Mutating a minibinder against a YfbU family protein

A methionine sat on a largely hydrophobic stretch of strand in the target, a YfbU family protein from Lachnospiraceae, with helices and acidic side chains nearby. The binder was an 82-residue miniprotein.

Target sequence: MDSYNLSYTLDPEQCKTLSGLARRCRDINGWGPQELLQYAATANSQAEIDLKLDFLQDAVAHLETVEHMQAEKDRVRITEEERAVCSRIADAFAEMYSLDLMVLDAGQYGFVKLQDYSYPFGFEEAGIFTSGRDLFDDLWGEWYSLRLLALTKGTPLADLDYQDMFRCLPENQQKEILDKREYFLGLSGISL

Starting binder sequence: MRDLPEESVGKLYRISDRQFLINVYESEDAEEPAMELTFIPFRDLDDEEGKEQAENVAMNFFGGADVDIYEKDGETYFRIVR

All structures were predicted, and each mutation's effect was inferred from the modelled interface rather than measured. Each mutant was made from, and compared with, the best design so far, here called the parent sequence. The starting binder had no reliable placement on the target.

The Arg18Glu change hurt predicted binding. It reversed a charge in a binder loop, but neither version docked convincingly, so no contacts could explain the loss.

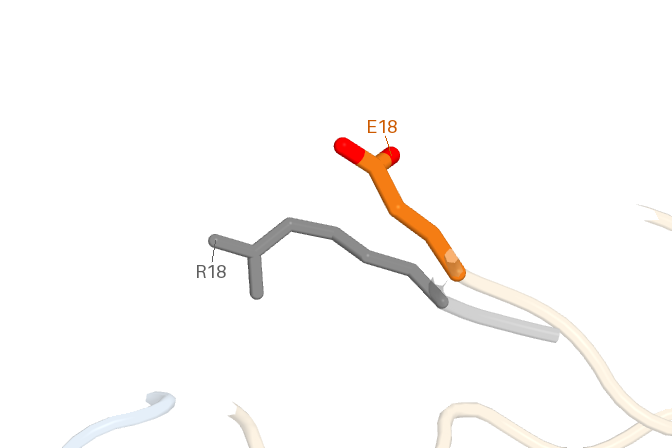
Arg18Glu, with the old binder overlaid on the new pose, the old side chain gray, the new one orange, and no target residue (blue in close-ups) near enough to draw. Dashes in these pictures mark polar contacts in a single prediction; the text follows the consensus of the predictions, so the two can differ.

With Arg18Glu+Phe42Asp in place, the binder appeared to underperform the parent sequence in the model. Both loop positions became acidic, one at the cost of an aromatic ring, and the placement stayed uncertain.

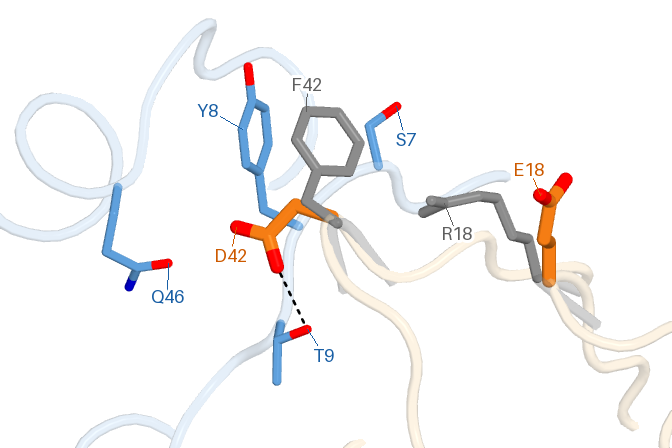
Arg18Glu+Phe42Asp near target Ser7, Tyr8, Thr9 and Gln46, with the old binder overlaid on the new pose.

For Thr38Val+Phe39Ser, the model expected binding to fall. These neighbours lay on the binder's third strand, and without a trustworthy pose I could not assign the loss to either.

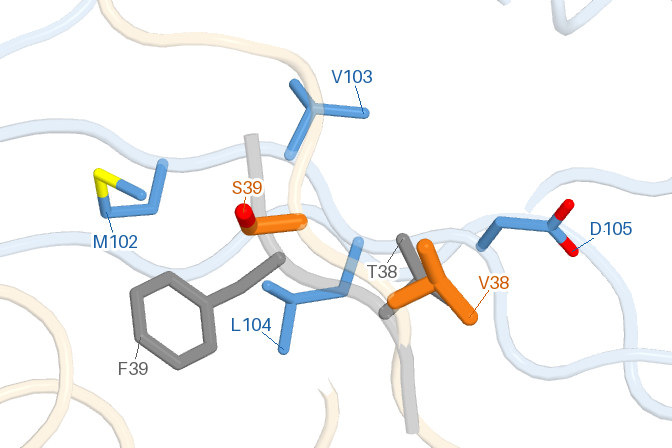
Thr38Val+Phe39Ser beside target Met102, Val103, Leu104 and Asp105.

With Phe39Met+Gln53Ala, the predicted affinity rose sharply, and this mutant became the parent sequence. A defined pose emerged, with Met39 on the third strand against the target's strand methionine, Met102, and Ala53 on the first helix against target Phe123. A flexible methionine and a small alanine may have let the hydrophobic surfaces meet, though their contributions could not be separated.

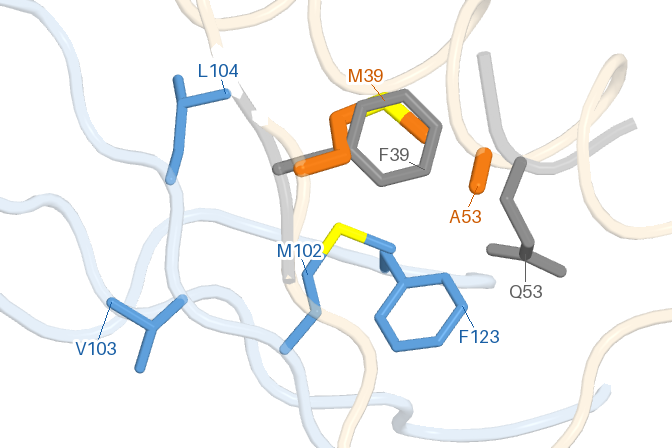
Phe39Met+Gln53Ala with target Met102, Val103, Leu104 and Phe123.

As I read the prediction, Met1Ala+Arg43Leu was a large loss for binding. Binder Met1 had no consistent partner, whereas Arg43, in a loop, had formed salt bridges with target Asp100 and Asp116. Leucine could not pair with those carboxylates, which may be why the defined pose disappeared.

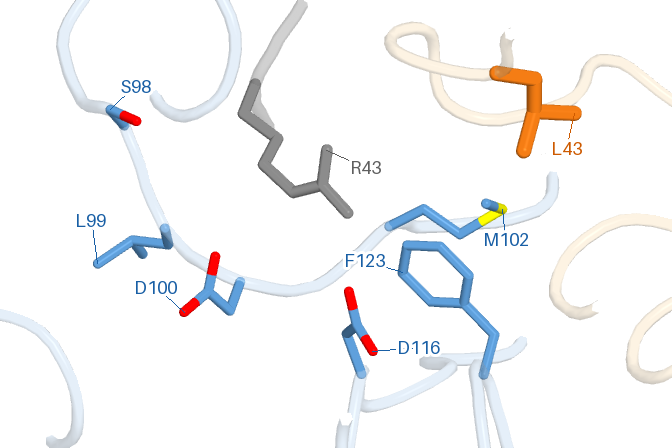
Arg43Leu overlaid on the earlier pose, near target Leu99, Asp100 and Asp116.

Against the target, the Met39Ser mutant performed far worse than the parent sequence in the model. Methionine had rested on target Met102, and with serine the binder no longer docked reliably. Ala53 was evidently not enough when position 39 was small and polar.

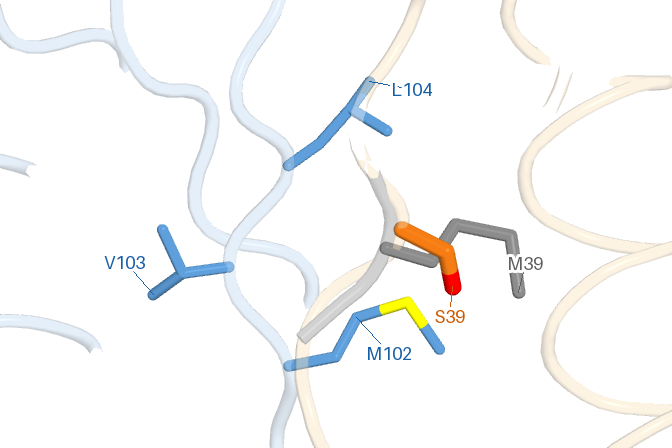
Met39Ser overlaid on the earlier pose, beside target Met102, Val103 and Leu104.

The Met1Arg+Arg43Thr change badly hurt predicted binding. Position 1 remained without a regular partner, and Thr43 offered nothing in place of the salt bridges. The binder also lost Arg2's packing against target Tyr109, Asn56's against target Phe123, and Phe42's backbone hydrogen bond to target Leu99, suggesting a wider loosening.

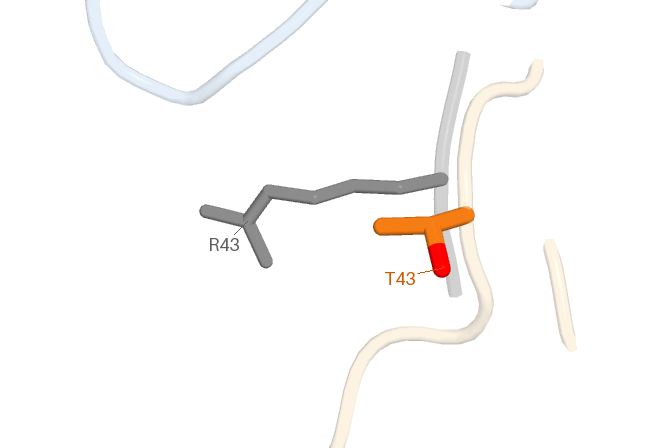
Arg43Thr, with the old binder overlaid on the new pose and no target residue near enough to draw.

With Asn60Asp in place, the modelled binder fell far short of the parent sequence. Asn60, on the first helix, had only grazed target Phe123, Glu124 and Glu125. Aspartate put a negative charge near Glu125, and repulsion plausibly drove the accompanying shift in pose. New contacts formed, including Asp60 against target Ile128, but binder Arg18 and Thr38 lost their hydrogen bonds to target Ala94 and Asp105, respectively.

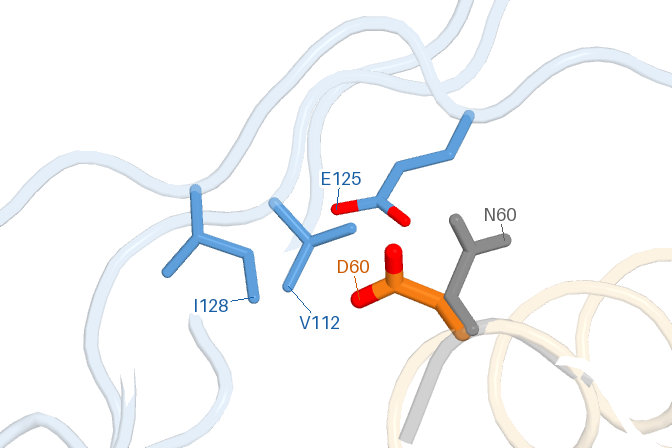
Asn60Asp near target Val112, Glu125 and Ile128, with the old binder overlaid on the new pose.

For Arg2His+Arg43Ile, the model expected binding to fall steeply. Arg2, in the binder's N-terminal loop, had leaned on target Tyr109 and hydrogen-bonded to it, while Arg43 had held the aspartates. The mutant had no dependable pose. Every replacement of Arg43 accompanied a large loss, though always alongside another mutation.

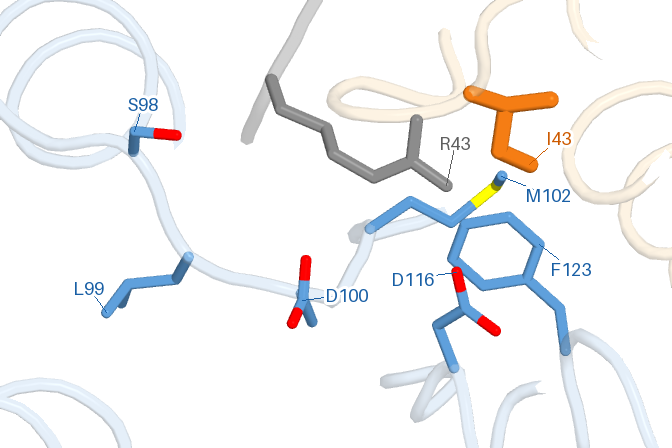
Arg43Ile overlaid on the earlier pose, near target Leu99, Asp100 and Asp116.

With Ile40Lys, the computed affinity rose, and the mutation was carried forward. This third-strand position kept its backbone hydrogen bond to target Val103, while lysine added a hydrogen bond to Ser87 and a salt bridge to Asp91 on a target helix. The long, charged side chain apparently reached polar partners that isoleucine could not use.

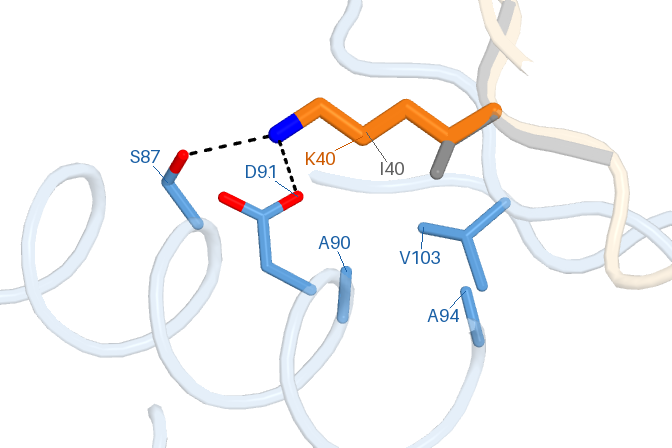
Ile40Lys with target Ser87, Ala90, Asp91, Ala94 and Val103.

To my eye, Phe42Arg was a heavy loss for predicted binding. The binder's phenylalanine had nestled among target Phe93, Ala94, Leu99, Leu101, Val103 and Leu139, with its backbone bonded to Leu99 and Leu101. Arginine left no convincing pose, presumably because this hydrophobic pocket suited neither its charge nor its shape.

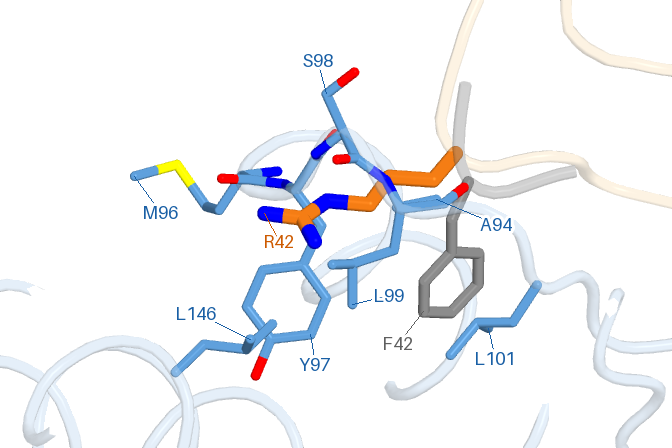
Phe42Arg overlaid on the earlier pose, near target Ala94, Tyr97, Leu99 and Leu101.

Against the target, the Phe42Ile mutant was predicted to perform far worse than the parent sequence. It too lost the defined pose, so hydrophobicity alone was insufficient. The pocket probably needed the reach and flat face of the ring, which a shorter, branched side chain lacked.

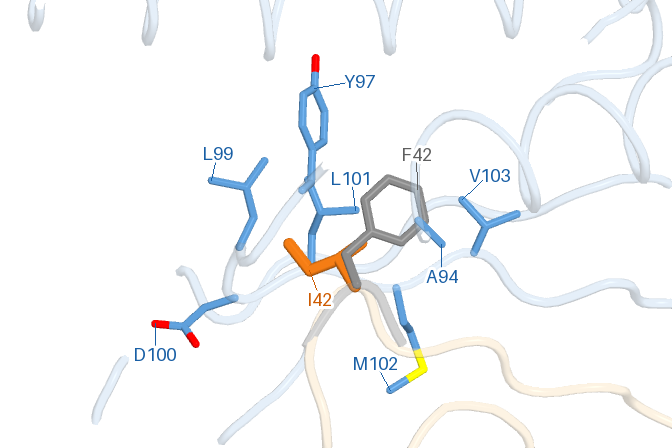
Phe42Ile overlaid on the earlier pose, near target Ala94, Leu99, Leu101 and Val103.

The Phe78Leu change helped predicted binding and joined the parent sequence. Neither residue, on the binder's fifth strand, made lasting contact with the target. However, binder Asn60 and Phe61 gained backbone hydrogen bonds to target Lys73, and Phe61 also packed against it. I suspected that repacking within the binder had adjusted its first helix.

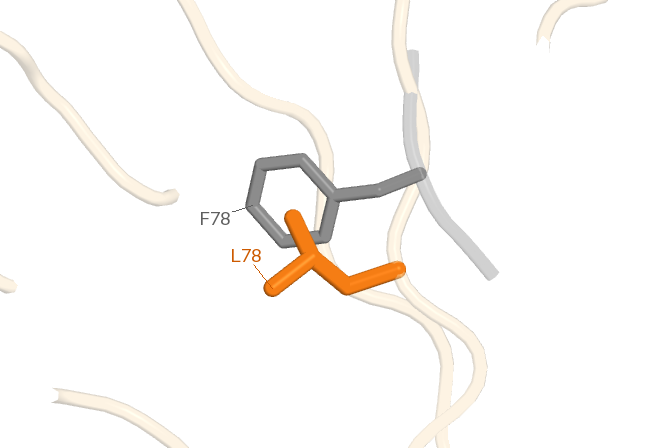
Phe78Leu, with no target residue near enough to draw.

With Phe61Tyr in place, the modelled binder appeared to match the parent sequence, which was retained. This helix position kept its backbone hydrogen bonds to target Lys73 and Glu125 and its packing against Lys73 and Ala106. It exchanged target Tyr109 for Leu104 and Val112, seemingly an even trade.

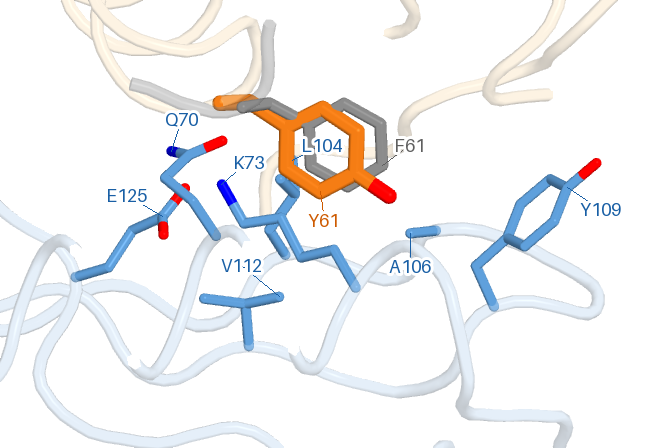
Phe61Tyr with target Lys73, Leu104, Ala106, Tyr109, Val112 and Glu125.

For Val57Trp, the model expected binding to drop sharply. Valine, on the first helix, had fitted against target Met102 and Leu104, whereas tryptophan touched Leu104 and Leu114. Nearby, binder Phe61 gained target Val112 but lost Ala106, Tyr109 and its bond to Glu125. The indole was probably too bulky for this closely packed spot.

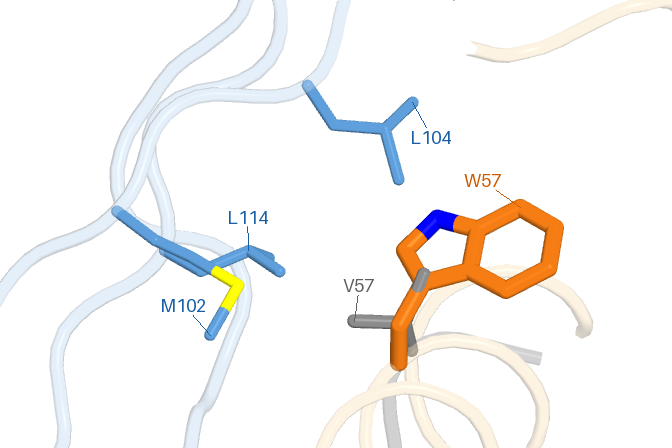
Val57Trp with target Met102, Leu104 and Leu114.

With Leu37Phe, the predicted affinity stayed about where it was, and leucine was kept. Both side chains lay against target Leu104 and Ala106, so this third-strand position seemed to accept a ring without profiting from it.

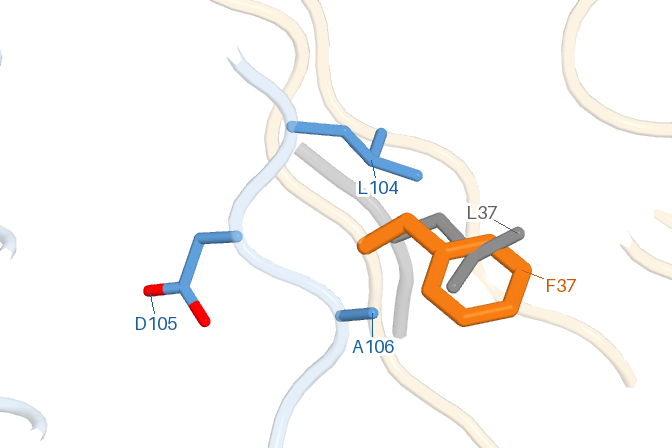
Leu37Phe with target Leu104, Asp105 and Ala106.

As I saw it, Arg18Gln was a non-event for predicted binding, and arginine stayed. Either residue hydrogen-bonded to the backbone of target Ala94, suggesting that a neutral donor served as well as a charged one.

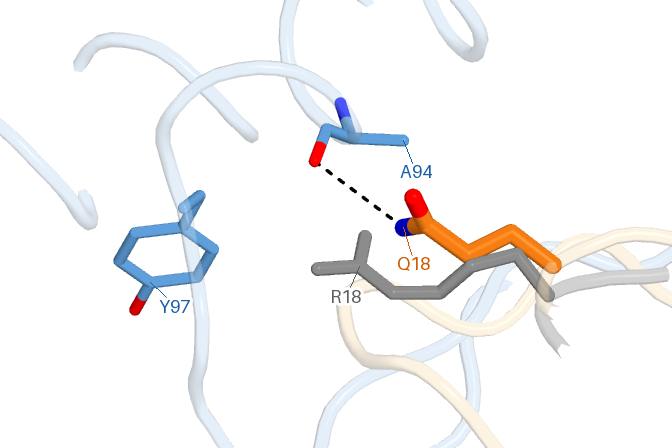
Arg18Gln with target Ala94 and Tyr97.

Against the target, the Asn56Leu mutant performed worse than the parent sequence in the model. Asn56, on the first helix, had brushed target Phe121, Gly122 and Phe123. Leucine instead met target Ser118 in a shifted pose, with binder Ala53 losing target Phe123 and binder Asn60 losing its hydrogen bonds to target Lys73 and Phe123. The new packing apparently did not repay that disruption.

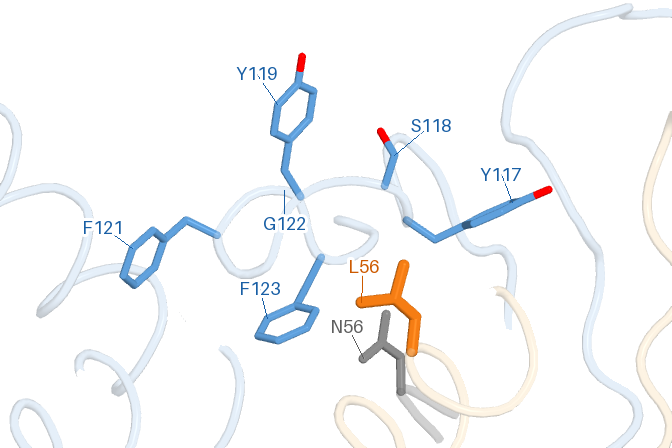
Asn56Leu with target Ser118, Phe121, Gly122 and Phe123.

The best design was Phe39Met+Ile40Lys+Gln53Ala+Phe78Leu, which had a confidently modelled interface and was predicted to bind far better than the starting binder.

Its sequence: MRDLPEESVGKLYRISDRQFLINVYESEDAEEPAMELTMKPFRDLDDEEGKEAAENVAMNFFGGADVDIYEKDGETYLRIVR

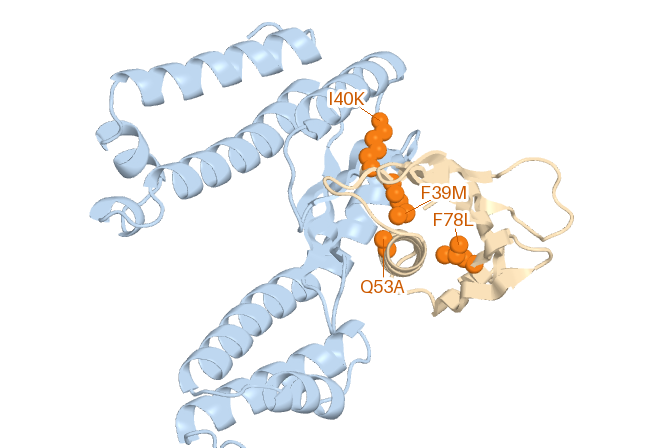
The whole final complex, with the target pale blue, the binder pale orange and the side chains that differ from the start as orange spheres.

Overall, the predictions favored a binder whose third strand paired with the target's backbone at Val103 and Asp105, followed by a loop placing Phe42 in the hydrophobic pocket. On the binder, they favored Met39 and a compact Val57 over target Met102 and Leu104, Lys40 facing target Asp91 and, on less direct evidence, Arg43 facing target Asp116 and a small Ala53 against target Phe123. Leu78 seemed to help from outside the interface.

The binder tolerated leucine or phenylalanine at 37, phenylalanine or tyrosine at 61, and arginine or glutamine at 18. The predictions argued against replacing its Phe42 or Arg43, shrinking position 39 to serine, putting an acid at 60 beside target Glu125, or introducing tryptophan at 57 or leucine at 56.